A proline sits near the end of a helix, just before the chain turns into a loop and then a strand, and around it lay the site for an antibody Fv. The target was a transcription regulator AsnC/Lrp ligand binding domain-containing protein from Nitrososphaeria, possibly just one domain of it. Every structure and every change in binding here came from computation, and none was measured.

The target sequence: MSEAYVLLNVNYKKQSSVIDQIKLLSTVKAVKSVYGIYDLVVIFESDNLQQVKSEIDEKLPLIDGIENMTTLISVS

The starting Fv: VH: DVKLVESGGGLVKLGGSLKLSCAASGFTFSSYIMSWVRQTPEKRLELVATIAGDGKTKYHPDTMKGRFTISRDNAKNTLYLQMSSLKSEDTALYYCARVSRELGWAMDYWGQGTTLTVSS VL: DVVMTQTPLSLPVSLGDPASISCRSSQSLLSSNGNNYLHWYLQKPGQSPKLLIYKASDRFSGVPDKFSGSGSGTDFTLKISRVEAEDQGVYFCSQFSFGTWTFGGGTKLEIK

The predicted pose of the binder on its target:
Amino acid sequence: MSEAYVLLNVNYKKQSSVIDQIKLLSTVKAVKSVYGIYDLVVIFESDNLQQVKSEIDEKLPLIDGIENMTTLISVS
Amino acid sequence: DVKLVESGGGLVKLGGSLKLSCAASGFTFSSYIMSWVRQTPEKRLELVATIAGDGKTKYHPDTMKGRFTISRDNAKNTLYLQMSSLKSEDTALYYCARVSRELGWAMDYWGQGTTLTVSS
Amino acid sequence: DVVMTQTPLSLPVSLGDPASISCRSSQSLLSSNGNNYLHWYLQKPGQSPKLLIYKASDRFSGVPDKFSGSGSGTDFTLKISRVEAEDQGVYFCSQFSFGTWTFGGGTKLEIK
Repeated sequence: MSEAYVLLNVNYKKQSSVIDQIKLLSTVKAVKSVYGIYDLVVIFESDNLQQVKSEIDEKLPLIDGIENMTTLISVS
Repeated sequence: DVKLVESGGGLVKLGGSLKLSCAASGFTFSSYIMSWVRQTPEKRLELVATIAGDGKTKYHPDTMKGRFTISRDNAKNTLYLQMSSLKSEDTALYYCARVSRELGWAMDYWGQGTTLTVSS
Repeated sequence: DVVMTQTPLSLPVSLGDPASISCRSSQSLLSSNGNNYLHWYLQKPGQSPKLLIYKASDRFSGVPDKFSGSGSGTDFTLKISRVEAEDQGVYFCSQFSFGTWTFGGGTKLEIK
């Protein structure tokens, strides 16, 4: 199992649409609203690391309403 | 060589529907994000839609949302744009363009375009 | 939305003279990885747009070195060292940010 965490800032007016689109991604385990510097934490989990990387690198940037993203990949 | 050929444009009445096609060759189609971009009679360029390589993640600007749907058939190397509820402001030259992530998400190859004219 | 403003709108240039085109964005195009997602296209008369410069300063394959791009953040410039008749057309800048591509209004370059 490969895990990755993506921290997002989102346009407040589009947050629901962003969450809905993220939940359609096949390797997304959870989307959590948070307090702090970021607005959302997206948790990716899959046996297929390439599919996780593709969803982060190719698909997340296509979602309108994301303003910033930071990817954290588990090393252990 | 990369080649993109649009087709399906024509004259359509207000409120009508039309489906555009773009035949792709010279590259691994399923590996690339594809887009439709239109050029208005005033020569302004506007994004119409984008679609990820696997056809599942799509984006349409708010002005197109609900009226236009991008799709692709990777087995046929073909990109589509289904248009409905057409308005006069949809009159434009419609281009198929390939997006390269490695070139900073630039549209590195464009077709020759197909013209849509919306009349009353 | 990110607004792209090009100046000038019309650029008459004498054959052999240099040309400079400005593009300004309403927000920074500098990403966290240090790239500026700002691109330049040339649309020659009767043709589709063709990529000229990507990521602000990198020339696309086959583009002559007389074309150079510079700038970062919100202010970008395309320079042509010596204008020839084949350089006539409309130059567009564009940007990418999260789901959106927006284009400048274009600069028409003509030999006067």

Numbering runs sequentially along each chain, without an antibody scheme. Binder residues carry VH or VL, and unmarked residues belong to the target.

That proline was P61. In the starting model, VL F96, VL F98, VL G99 and VH W105 gathered around it. Its neighbour L62 met VH I33, VH T57, VH W105 and VL W101, while the charged E58, K59 and D64 faced VH. Each design was compared with the parent, the best design up to that point.

The first design combined VH A52N and VH T57A, and was predicted to bind much more weakly. In CDR-H2, the alanine at VH 52 had grazed E58 and L62, and the threonine at VH 57 had rested against L62. The variant could not be placed reliably on the target. Crowding by asparagine or lost cover from threonine could each have been responsible.

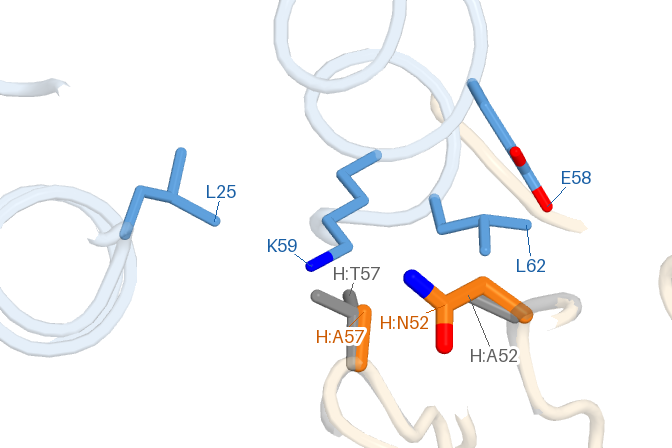
VH A52N and VH T57A overlaid on the parent's pose near L25, E58, K59 and L62, with old side chains gray, new ones orange and target residues blue. These views use one predicted model apiece and draw its polar contacts as dashes; some don't hold up in repeat predictions, and the text doesn't count them.

With VL F98I, the predicted effect was strongly negative. This CDR-L3 phenylalanine had stretched from P61 across I66 to the strand residues E67, N68 and M69. Isoleucine gave no dependable complex, which suggested that hydrophobicity alone could not replace a broad, flat ring.

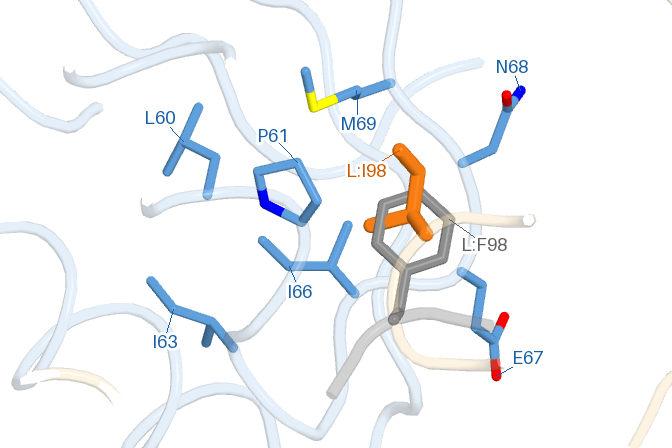
VL F98I beside P61, I66, E67, N68 and M69.

VH Y59V was also predicted to bind far more weakly. The CDR-H2 tyrosine had lain against D64 in the target's loop, and with valine the binding mode became uncertain. A short, branched side chain probably could not span that distance.

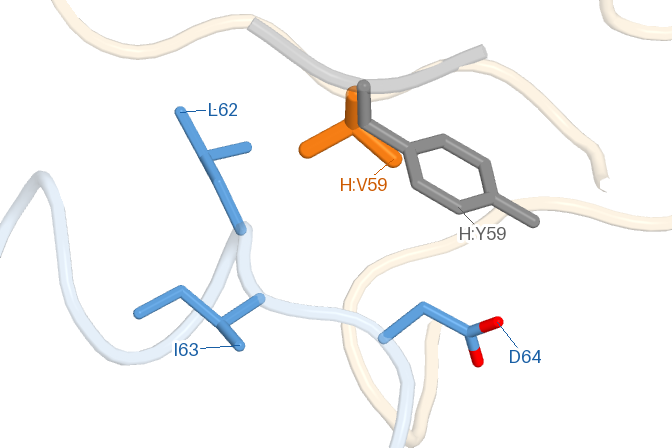
VH Y59V overlaid on the parent's pose near L62, I63 and D64.

For VH I33W, the predicted effect was again large and negative. The CDR-H1 isoleucine had fitted against E58 and L62. No trustworthy arrangement emerged with tryptophan, whose double ring may have been too large for the space beside the helix.

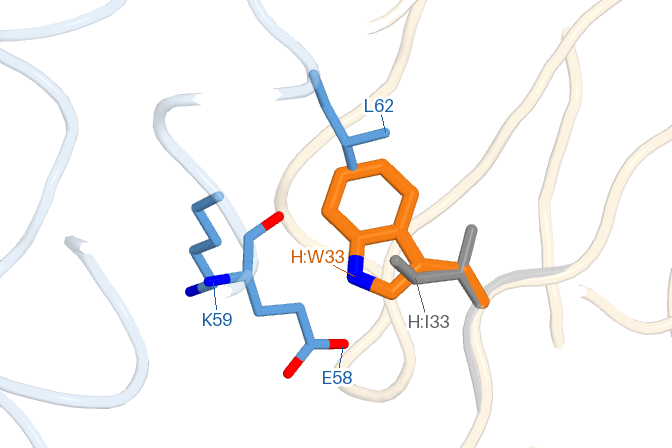
VH I33W overlaid on the parent's pose near E58, K59 and L62.

A design pairing VH I33T with VL F98R was predicted to bind more weakly. Threonine traded the isoleucine's packing for a hydrogen bond to E58, while arginine only brushed P61, D64, I66 and E67, where the ring had lain snugly. Nearby, VH A52 settled against E58 and VL F96 against L62, and VL W101 lost L62. Losing the aromatic surface plausibly outweighed the new bond, although the two mutations were not separated.

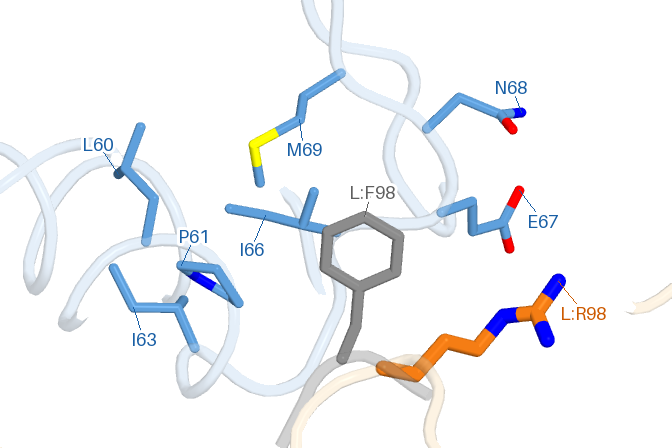
VL F98R near P61, I66, E67, N68 and M69.

Next came VH R101V with VL G99K, and the predicted effect was strongly negative. The CDR-H3 arginine had leaned on E58, and the CDR-L3 glycine had made a backbone-to-backbone hydrogen bond with P61. The complex was now poorly defined. Valine shortened one side chain while lysine added another where there had been none, and either could have done the damage.

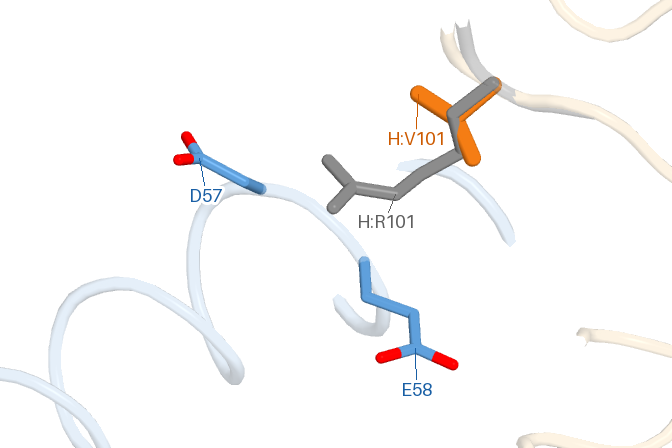
VH R101V overlaid on the parent's pose near D57 and E58.

VH G53V was predicted to bind much more weakly. This CDR-H2 glycine had hydrogen-bonded to E58 through its backbone, and the valine variant found no convincing position. Glycine allows close approach and unusual backbone angles, and valine may have denied the loop both.

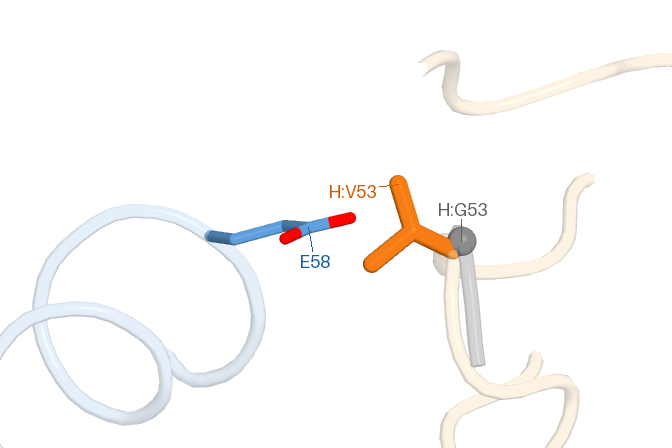
VH G53V overlaid on the parent's pose near E58.

On its own, VL G99T had a large negative predicted effect. The backbone bond to P61 was again at stake, and the model could not settle on a complex. Threonine has the same backbone groups as glycine, so the likely trouble was its side chain crowding the target or reshaping the loop.

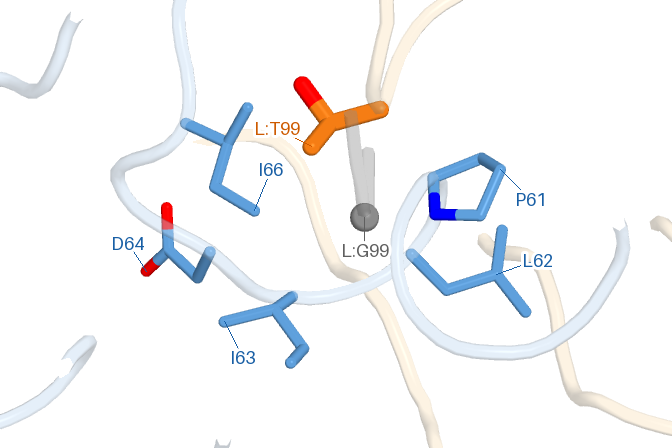
VL G99T near P61, L62, I63, D64 and I66.

Together, VH D54N and VL F96M were predicted to bind far more weakly. The CDR-H2 aspartate had formed a salt bridge with K59, and the CDR-L3 phenylalanine had pressed against P61. No reliable complex remained to inspect. Asparagine removed the charge and methionine removed the ring, but their separate costs were unknown.

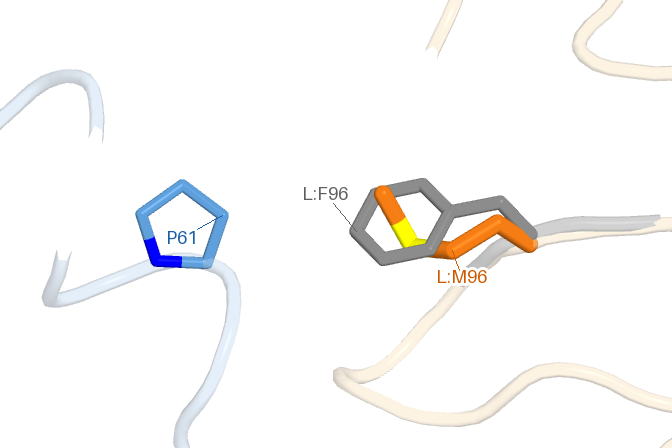
VL F96M overlaid on the parent's pose near P61.

The predicted effect of VH T57G was strongly negative. Glycine took away the side chain that had touched L62, and the placement of the Fv became doubtful. This single mutation suggested that the position needed some bulk, though a more flexible loop could also have contributed.

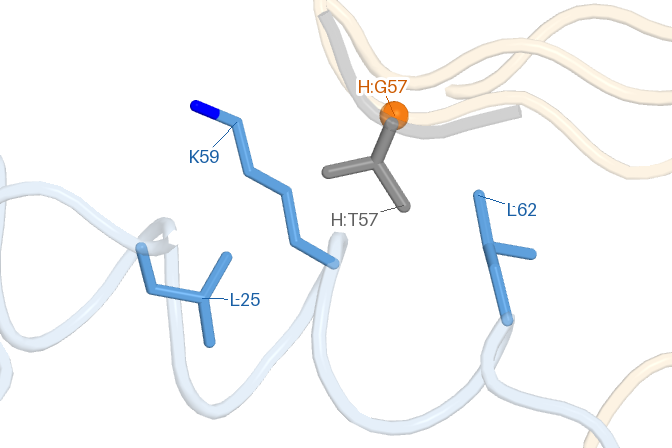
VH T57G near L25, K59 and L62.

VH I33E with VH T57A was likewise predicted to bind much more weakly. Both original side chains had touched L62, and the isoleucine had also met E58. The variant yielded no credible complex. Glutamate would have put a negative charge near E58, and alanine would have offered less nonpolar surface, so either was a plausible cause.

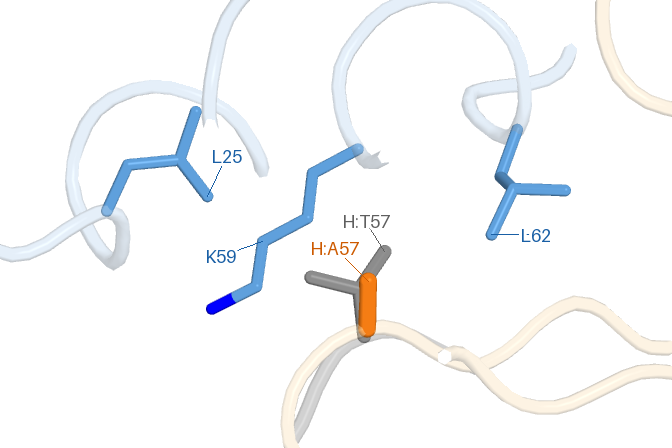
VH T57A overlaid on the parent's pose near L25, K59 and L62.

The design carrying VH T57L and VH R101Y was predicted to bind more tightly. Where threonine had touched L62, leucine reached Q21, L24, K59 and I63. Tyrosine kept the arginine's contact with E58 and extended to D57, while VL W101 lost its contact with L62. Leucine seemed to fill a partly hydrophobic patch between two helices, and the ring offered a broad face to the acidic side chains. Neither mutation could be credited alone, and both were carried into the new parent.

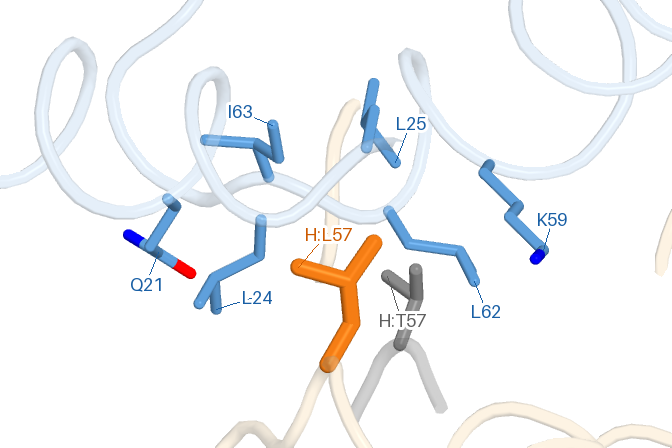
VH T57L among Q21, L24, L25, K59, L62 and I63.

On that background, VH I33V had a positive predicted effect. Isoleucine in this parent lay against L62, and so did valine, so the contacts did not explain the gain. Being shorter by one carbon may have eased a close fit, consistent with the earlier tryptophan result. The valine was kept, and this design became the parent.

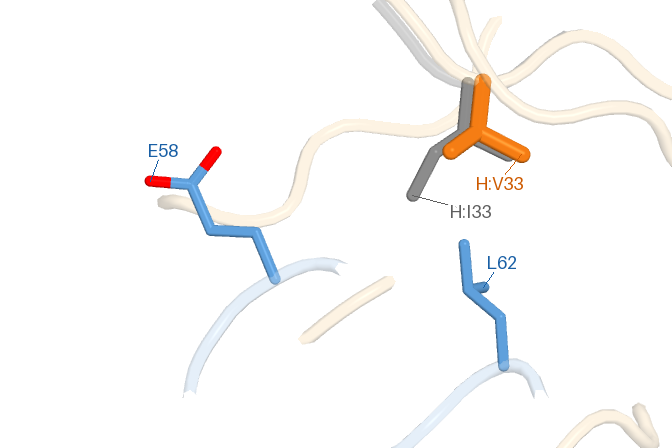
VH I33V beside E58 and L62.

For VH K58T, the predicted effect was essentially neutral. Lysine and threonine each only skimmed Q21, although the neighbouring VH L57 lost its contact with I63. This CDR-H2 position appeared to be peripheral, and the parent kept its lysine.

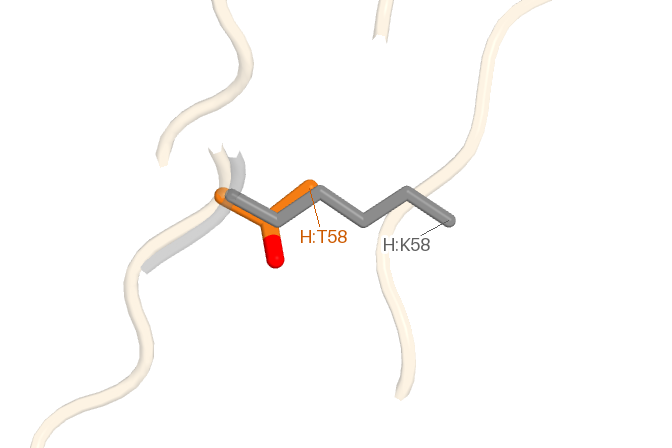
VH K58T, with no target residue close enough to be drawn.

VL G99Y was predicted to bind far more weakly. The parent's glycine still held the backbone bond to P61, and with tyrosine the docking was unreliable. Lysine, threonine and tyrosine differ greatly in chemistry, so their shared outcome pointed to a lack of room for a side chain, with the caveat that lysine came in a pair.

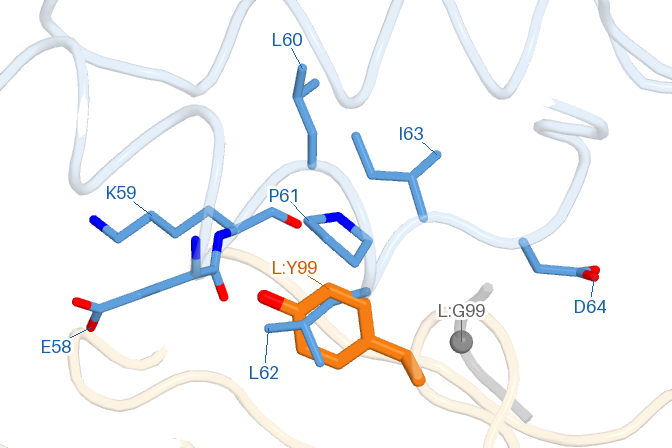
VL G99Y overlaid on the parent's pose near the target stretch from E58 to D64.

Combining VH Y59K and VL F96L gave a strongly negative predicted effect. The two rings had rested on D64 and P61 respectively, and without them no well-defined complex appeared. Lysine might have been expected to pair with D64, but any such attraction did not rescue a design missing both rings. The loss could not be assigned to either one.

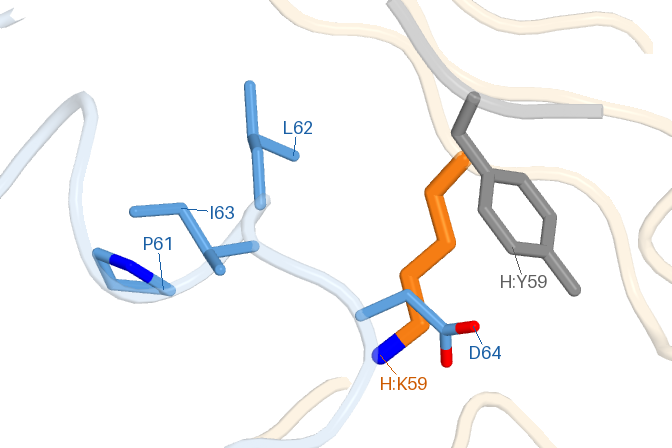
VH Y59K near P61, L62, I63 and D64.

VL F96Y was predicted to bind much more weakly. Phenylalanine had sat against P61, whereas tyrosine made a hydrogen bond to that residue's backbone. The contacts alone did not account for so large a loss. Perhaps the added hydroxyl pushed the ring off the proline or was costly to bury; either way, a new hydrogen bond did not guarantee a better prediction.

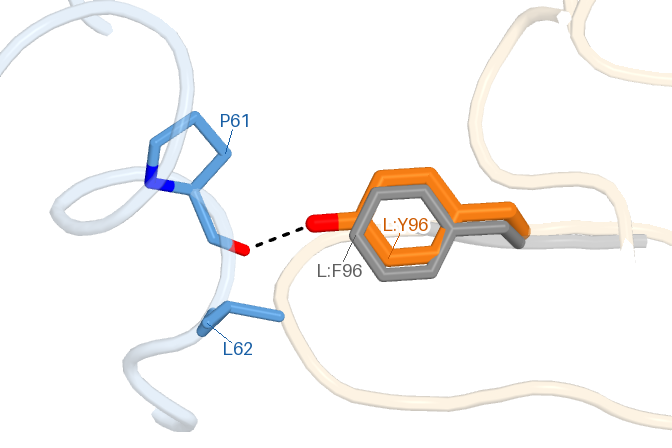
VL F96Y beside P61 and L62.

The best design overall carried VH I33V, VH T57L and VH R101Y, with VL unchanged. It was predicted to bind far more tightly than the starting Fv, and its interface was modelled with confidence.

Its sequence: VH: DVKLVESGGGLVKLGGSLKLSCAASGFTFSSYVMSWVRQTPEKRLELVATIAGDGKLKYHPDTMKGRFTISRDNAKNTLYLQMSSLKSEDTALYYCARVSYELGWAMDYWGQGTTLTVSS VL: DVVMTQTPLSLPVSLGDPASISCRSSQSLLSSNGNNYLHWYLQKPGQSPKLLIYKASDRFSGVPDKFSGSGSGTDFTLKISRVEAEDQGVYFCSQFSFGTWTFGGGTKLEIK

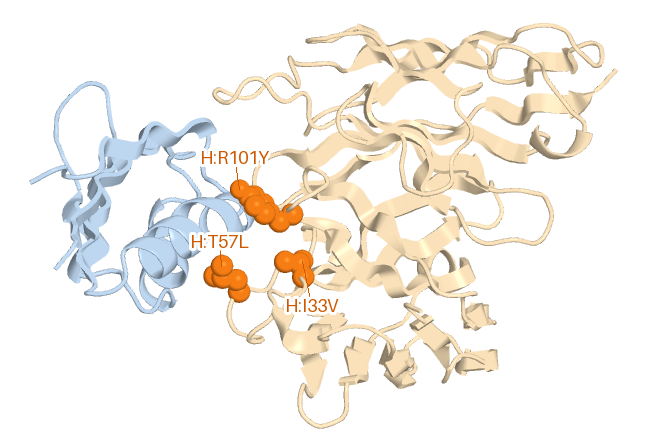
The whole final complex, with the target pale blue, the binder pale orange and side chains that differ from the start shown as orange spheres.

So what did this target want? Around P61, the predictions favored phenylalanine at VL 96, another at VL 98 reaching along I66 to M69, and glycine at VL 99 for the backbone hydrogen bond. VH W105 covered E58, P61 and L62 as well, though it was never varied.

Elsewhere on VH, they favored a compact hydrophobic valine at VH 33 against L62 and, as a pair, leucine at VH 57 and tyrosine at VH 101. In the final model the leucine met Q21, L24, L25, K59 and I63, and the tyrosine lay over D57 and E58. They also favored keeping VH G53, VH Y59 against D64, and the salt bridge from VH D54 to K59, although that aspartate was only changed in a pair.

The predictions argued against adding side chains at the two glycines, putting a large ring at VH 33, shrinking VH 57, and giving up the aromatic packing around P61 and D64, even in return for a hydrogen bond or a promising charge.